# Fitting a nanobody to a SnoaL-like protein

A methionine on a target helix, surrounded by aromatic and aliphatic binder side chains, is the landmark of this site. The target is a SnoaL-like domain-containing protein from Bacteroidota, and the binder is a 113-residue nanobody. All structures and binding effects here are computed, not measured.

Target sequence: MASLYSNPAEFKDPAFGLEAVPQTREEIAAKYQEMGEMFPDIKDEVVNVYPSGANHVVVEFVSSGSAPDGTKWSLPICTIFTVENGLITKDYTYYNNTPEE

Starting nanobody: DVQLQASGGGSVQAGGSLRLSCVASQNLNSGAFMGWYRQVPGSQRERVALIYDDASLLAGSVEGRFTISRDNAKNSIYLQMNNLKPEDSAVYYCRAYGYREYWGQGTQVTVSS

Predicted starting complex, target first:
């Protein structure tokens, strides 16, 4: 997974705040590892893929899993990838990050 | 940068309880992993508990005895340690990981037989 990325790559994610941040391959892998430990059944299902020009792909997918207490969750996500020289250089992700009451 | 301050360690006899606290200097949003790790001299740090939003995991060796909780209004996590055993003696560190990793300075827990 992390080998698909340039090192570093630029990320936007609502969990990181408003700005793009650089992430090394090691940081990307560490985040995925902890997600997998908390949510062992985590799954991303691609819904749509929209190529845009030579260097961008927009992907809609649904991320889902079960919390350790068995509660199931599901989150529609949109990611815009920038691909340069066969590697992902930017990974801009958008989803509803609003806490539920 | 985020600073983490751990407290609540001390000396207790086996069977006793302690509550550790870790306060972050800034609000860490719900997308941060937070947790407790412990280290005995000569060994690697081991994860004791991990919390992400409302989801939590405990190491098998402490399950049923320890509980991790989070109070977002106070930028804090807690580790309630019950039925302590001598093998729980260690320096306990809190950790937060949003887009980068932050560690607290640690708090010593000593459990005597």
């Amino acid at each position: 997974m992390a080998s698909l990325y340039s090192n570093p790559a630029e990320f936007k994610d609502p969990a990181f705040g408003l700005e793009a941040v650089p992430q090394t391959r090691e940081e990307i892998a560490a985040k995925y590892q902890e997600m997998g430990e908390m949510f062992p059944d985590i799954k991303d299902e691609v819904v749509n893929v929209y190529p845009s020009g030579a260097n961008h792909v927009v992907v809609e997918f649904v991320s889902s899993g079960s919390a350790p207490d068995g509660t199931k969750w599901s989150l529609p996500i949109c990611t815009i990838f920038t691909v340069e020289n066969g590697l992902i250089t930017k990974d801009y992700t958008y989803y509803n990050n609003t806490p539920e009451e | 940068d985020v600073q983490l301050q751990a407290s609540g360690g001390g000396s207790v006899q086996a069977g006793g309880s302690l509550r550790l606290s870790c306060v972050a200097s800034q609000n860490l949003n719900s997308g941060a992993f937070m947790g407790w790790y412990r280290q005995v001299p000569g060994s690697q740090r081991e994860r004791v508990a991990l919390i992400y939003d409302d989801a939590s995991l405990l190491a098998g060796s402490v399950e049923g005895r320890f509980t991790i909780s989070r109070d977002n209004a106070k930028n804090s996590i807690y580790l309630q340690m019950n039925n302590l055993k001598p093998e729980d003696s260690a320096v306990y560190y809190c950790r937060a990981y949003g887009y980068r990793e932050y560690w607290g300075q640690g708090t010593q827990v000593t459990v005597s037989s």

The methionine is target Met38. Numbering runs sequentially along each chain, without an antibody scheme. Each trial starts from the best design so far and is compared with it.

## 1. N29I/R95L

Binder Asn29, in CDR1, rests against target Ala15 and hydrogen-bonds to its backbone. Binder Arg95, in CDR3, forms a salt bridge with target Glu34. Is N29I/R95L good or bad for binding?

Prediction: Very bad. The nanobody cannot be placed reliably, so its new contacts are unknown. Both mutations replace a polar partner with hydrocarbon, but their effects cannot be separated. The starting design stays.

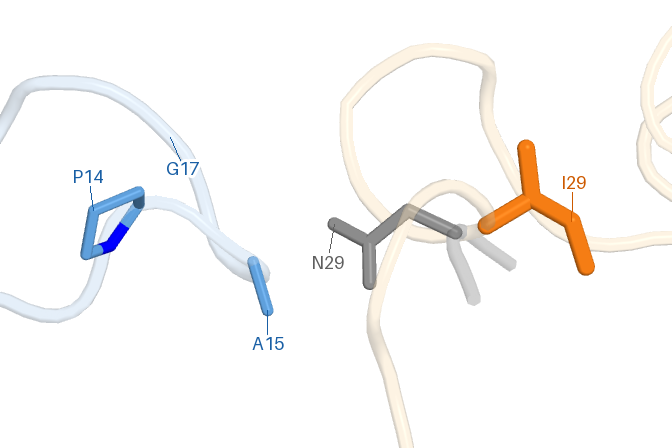
N29I near target Pro14, Ala15 and Gly17, with the old side chain gray, the new one orange and target residues blue. In every panel, a dashed line is a polar contact in that particular model; the description keeps to bonds found in a majority of the models.

## 2. D53R

Binder Asp53, in CDR2, has no lasting contact with the target. Would D53R make the nanobody bind any differently?

Prediction: Yes, more strongly. The arginine hydrogen-bonds to target Asn97, probably because it reaches farther than aspartate. Binder Asn29 moves its hydrogen bond from target Ala15 to Phe16, and binder Phe33 leaves target Met38. D53R is carried forward.

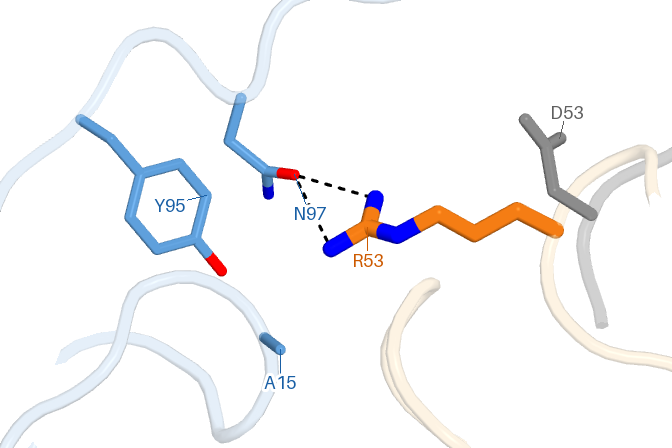
D53R with target Ala15, Tyr95 and Asn97.

## 3. S56T

Binder Ser56, in CDR2, only grazes target Met38 and Pro68. What happens to binding when the nanobody carries S56T?

Prediction: It probably deteriorates sharply. Threonine makes the same faint contacts, but binder Leu57 trades target Pro68 for Glu37, and the backbones of binder Gly31 and Gly98 lose their hydrogen bonds to target Lys31. The branched side chain may disturb how the loops sit. Serine stays.

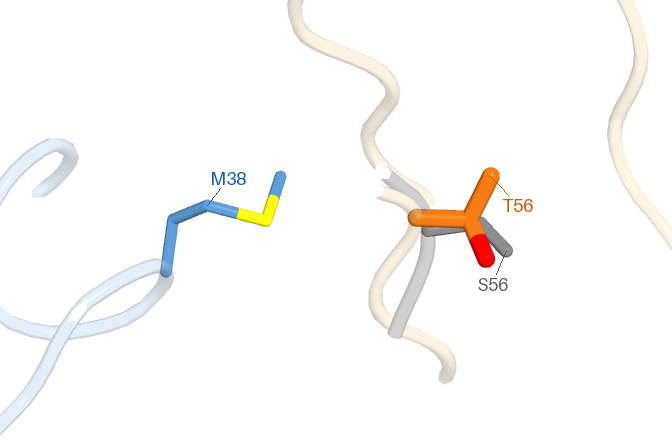
S56T beside target Met38.

## 4. N29G

Binder Asn29 now lies against target Phe16 and hydrogen-bonds to its backbone. Is there any binding penalty from N29G?

Prediction: Yes, a penalty. The nanobody shifts, leaving the glycine brushing target Asn97 and Pro99. Binder Ser30 gains hydrogen bonds to target Asn97 and Thr98, while those from binder Gly31 to target Lys31 and binder Arg53 to target Asn97 disappear. The asparagine may help position CDR1 in this design, and it is retained.

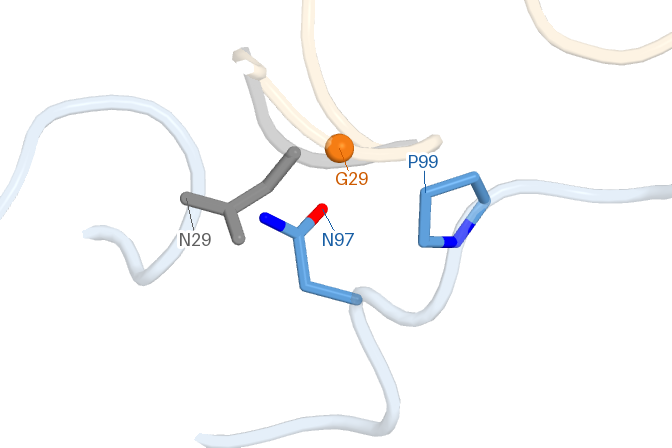
N29G near target Asn97 and Pro99, with the old binder laid onto the new pose.

## 5. Y97L

Binder Tyr97, in CDR3, sits on target Ala30 and hydrogen-bonds to the backbone of target Glu27, while its own backbone bonds to target Lys31. Is Y97L good or bad for binding?

Prediction: Very good. Leucine nestles against target Ala30, Lys31 and Glu34, although binder Gly98 loses its backbone hydrogen bond to that lysine. A compact aliphatic group probably fits well against the alanine and the hydrocarbon stems of its charged neighbors. Y97L joins D53R in the best design so far.

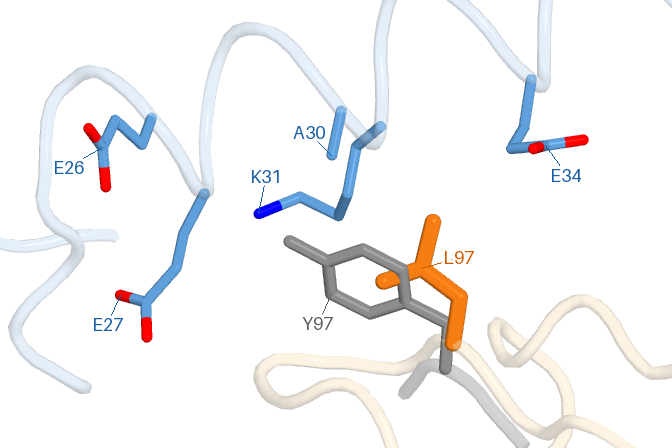
Y97L with target Glu26, Glu27, Ala30, Lys31 and Glu34.

## 6. R53W

Binder Arg53 now hydrogen-bonds to target Tyr95 and Asn97. Would the nanobody bind any differently with R53W?

Prediction: Yes, more weakly. Tryptophan leans on target Asn97 without those bonds. Binder Ser30 and Gly31 also lose hydrogen bonds to the backbone of target Ala15, though binder Asn29 gains one. The ring seems a poor exchange for the polar contacts, and arginine stays.

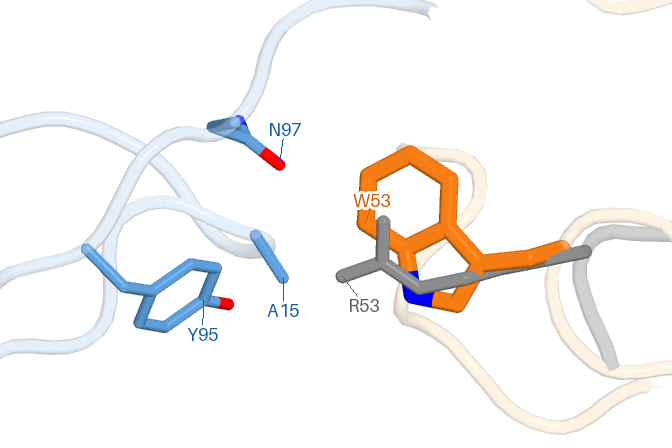
R53W with target Ala15, Tyr95 and Asn97.

## 7. F33I/Y52N

Binder Phe33, in CDR1, presses on target Glu34 and Met35. Binder Tyr52, in CDR2, covers target Met35, Met38 and Phe39. What happens to binding with F33I/Y52N?

Prediction: It probably deteriorates severely. No dependable bound arrangement emerges. Removing both rings likely leaves the target's hydrophobic patch poorly covered, though neither mutation can be blamed alone. The pair is dropped.

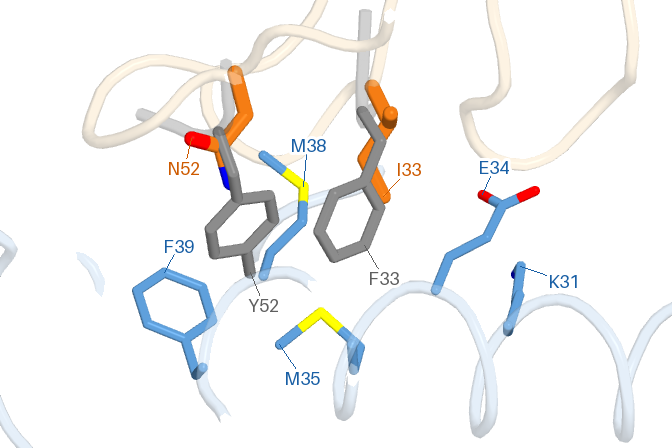
F33I/Y52N with target Lys31, Glu34, Met35, Met38 and Phe39.

## 8. I51T

Binder Ile51, in CDR2, has only glancing contact with target Met38. Does I51T carry any binding penalty?

Prediction: None, and no bonus either. Threonine is just as marginal at the interface, which may explain why its polarity matters little. The best design so far keeps isoleucine.

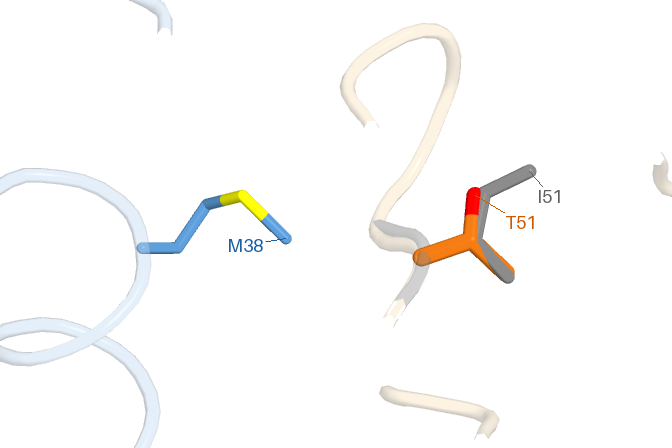
I51T beside target Met38.

## 9. R53F

Binder Arg53 links CDR2 to target Tyr95 and Asn97 through hydrogen bonds. Is R53F good or bad for binding?

Prediction: Very bad. Phenylalanine, whose ring cannot make those bonds, settles on target Ala15. Binder Ser30 loses its hydrogen bonds to that alanine, and binder Tyr52 leaves target Met38. The ring may intrude where CDR1 meets the target. Arginine remains.

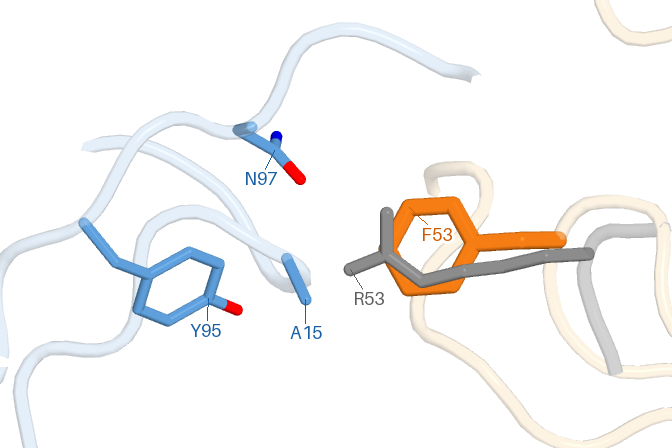
R53F with target Ala15, Tyr95 and Asn97.

## 10. N29R/G31M

In CDR1, binder Asn29 touches target Phe16, and binder Gly31 bonds backbone to backbone with target Ala15. Would the nanobody bind any differently with N29R/G31M?

Prediction: Yes, more weakly. The arginine only skims target Ala15, Phe16 and Gly17, and the methionine finds no stable partner. Binder Ala32 gains contact with target Ala15 and Phe16, but binder Ser30 loses its bonds to target Ala15. The combined bulk may spoil the close approach of the backbones. Neither mutation is kept.

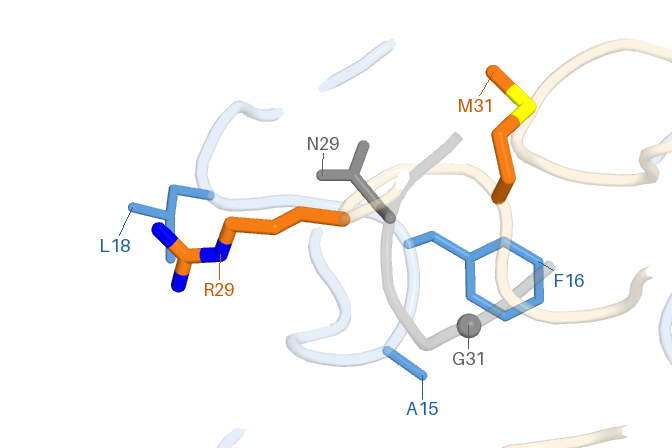
N29R/G31M with target Ala15, Phe16 and Leu18.

## 11. R53Y

Binder Arg53 still hydrogen-bonds to target Tyr95 and Asn97. What happens to binding with R53Y?

Prediction: It probably deteriorates. Tyrosine keeps a bond to target Asn97 but not Tyr95. Binder Asn29 and Tyr99 gain bonds to the target backbone, yet binder Ser30 loses its bonds to target Ala15. Tryptophan and phenylalanine share that loss, suggesting that a ring here unsettles CDR1. Arginine is retained.

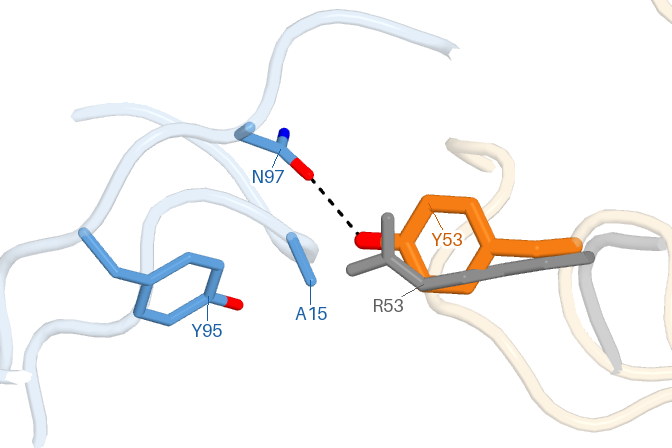
R53Y with target Ala15, Tyr95 and Asn97.

## 12. L97F

Binder Leu97, in CDR3, lies along target Ala30, Lys31 and Glu34. Is there any binding penalty from L97F?

Prediction: Yes, a large one. Phenylalanine touches the same residues, but binder framework residue Arg47 loses its salt bridge to target Glu34, and binder Ser30 its bonds to target Ala15. Like the original tyrosine, it may be too bulky to seat well on the helix. Leucine stays.

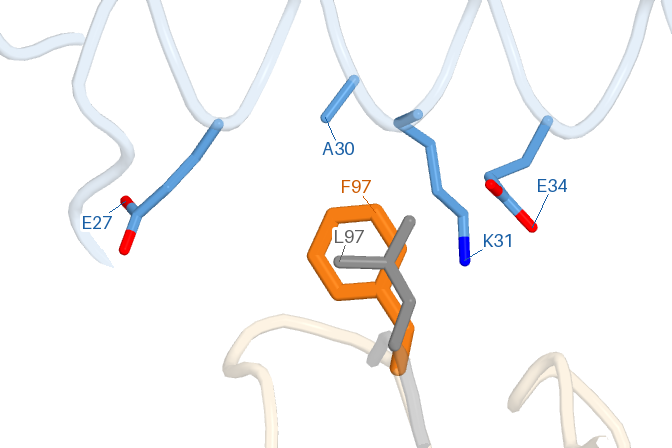
L97F with target Glu27, Ala30, Lys31 and Glu34.

## 13. A32L/L57M

Binder Ala32, in CDR1, just reaches target Phe16, while binder Leu57, in CDR2, rests on target Met38 and Pro68. Is A32L/L57M good or bad for binding?

Prediction: Bad. The new leucine engages target Phe16, but the methionine holds only target Met38. Binder Tyr52 loses contact with target Met38, and binder Ser30 loses its backbone pairing with target Ala15. The losses seem to outweigh the gains, whichever mutation causes them. Both are discarded.

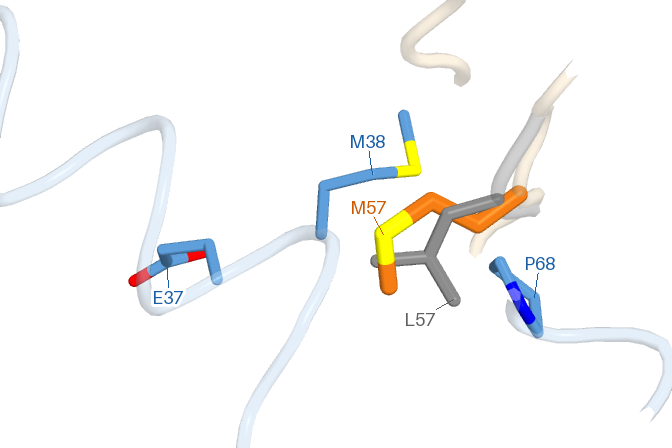
L57M with target Glu37, Met38 and Pro68.

## 14. Y52F/G98K

Binder Tyr52 spans target Met35, Met38 and Phe39, and binder Gly98, in CDR3, lightly touches target Phe16 and Lys31. Would the nanobody bind any differently with Y52F/G98K?

Prediction: Yes, more weakly. The phenylalanine keeps target Met35 and Phe39 but misses Met38. The lysine lies on target Phe16, which binder Asn29 leaves, and binder Ser30 and Gly31 lose their backbone pairing with target Ala15. The lysine may crowd CDR1, or the missing hydroxyl may matter. Neither mutation is adopted.

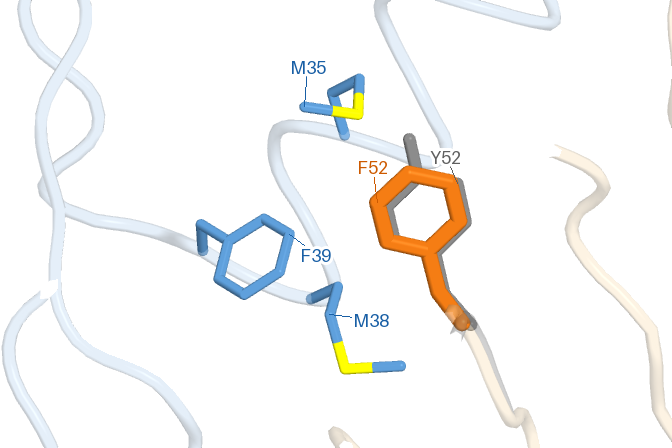
Y52F with target Met35, Met38 and Phe39.

## 15. N29G/R100H

Binder Asn29 contacts target Phe16, while binder Arg100, in CDR3, lies against target Glu27 and forms a salt bridge with it. What happens to binding with N29G/R100H?

Prediction: It probably improves. Histidine hydrogen-bonds to target Glu27, glycine grazes target Ala15 and Phe16, and binder Ser30 gains a hydrogen bond to target Asn97. Glycine may free that serine to reach across, as it appears to in trial 4. However, N29G alone is unfavorable in that earlier design, so neither mutation can take the credit. Both are carried forward.

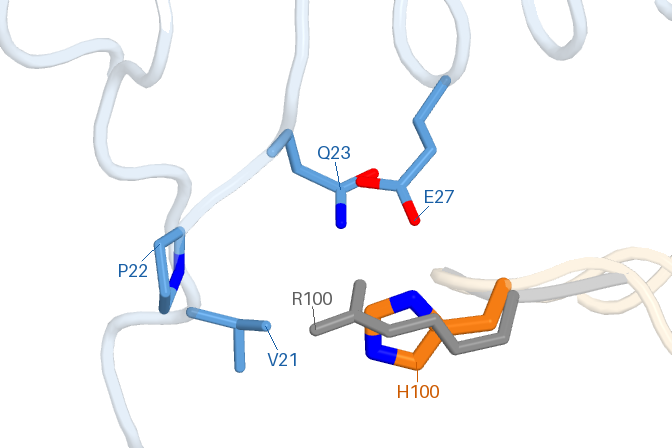
R100H with target Val21, Pro22, Gln23 and Glu27.

## 16. G31A

Binder Gly31, in CDR1, shares a backbone hydrogen bond with target Ala15. Does G31A carry any binding penalty?

Prediction: Yes, it does. Alanine presses on target Ala15 and Phe16, while the side chain of binder Ser30 loses its bonds to target Ala15 and Asn97. Even a methyl group seems enough to disturb this close fit. Glycine stays.

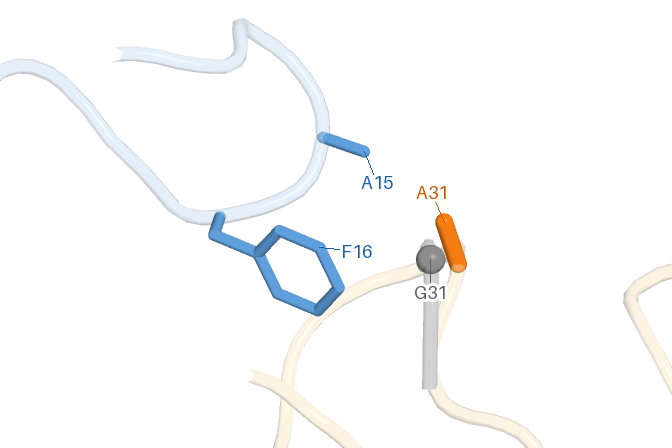
G31A with target Ala15 and Phe16.

## What does this target want from a binder?

The best design overall carries N29G/D53R/Y97L/R100H. It is predicted to bind far better than the starting nanobody, with a confidently modelled interface.

Final sequence: DVQLQASGGGSVQAGGSLRLSCVASQNLGSGAFMGWYRQVPGSQRERVALIYRDASLLAGSVEGRFTISRDNAKNSIYLQMNNLKPEDSAVYYCRALGYHEYWGQGTQVTVSS

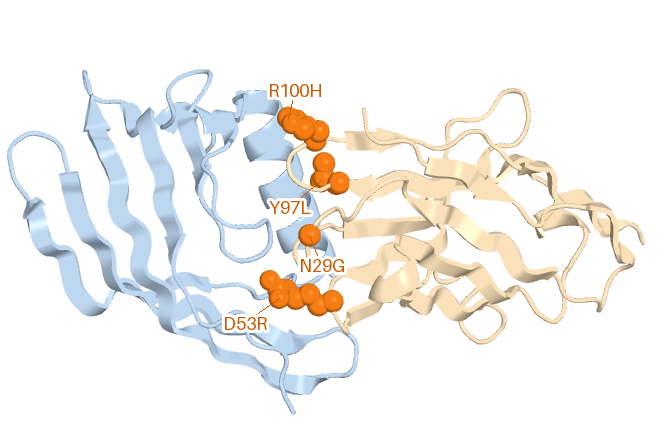
The final complex, with the target pale blue, the binder pale orange and side chains that differ from the start as orange spheres.

The predictions favor a hydrophobic cover over target Met35, Met38 and Phe39, supplied by the rings of binder Phe33 and Tyr52 along with Leu50, Ala55 and Leu57. At binder position 97 they prefer leucine against the target helix, while binder Tyr99 lies on target Phe16, Val21 and Gln23.

Around that core, the favored design offers polar partners. Binder Arg47 pairs with target Glu34 and Glu37, binder Arg95 with target Glu34, and binder His100 with target Glu27. Binder position 53 does best with arginine, a long, flexible hydrogen-bond donor that reaches target Asn97. Small residues, binder Ser30 and Gly31, let CDR1 bond to the backbone of target Ala15.

The predictions argue against aromatic rings at binder positions 53 and 97, threonine at 56 and added bulk at 31. They also disfavor removing the rings at 33 and 52 together, or making 29 and 95 both hydrophobic. Many designs with weaker predicted binding gain a local contact while losing hydrogen bonds from CDR1, so a mutation is best judged across the whole interface.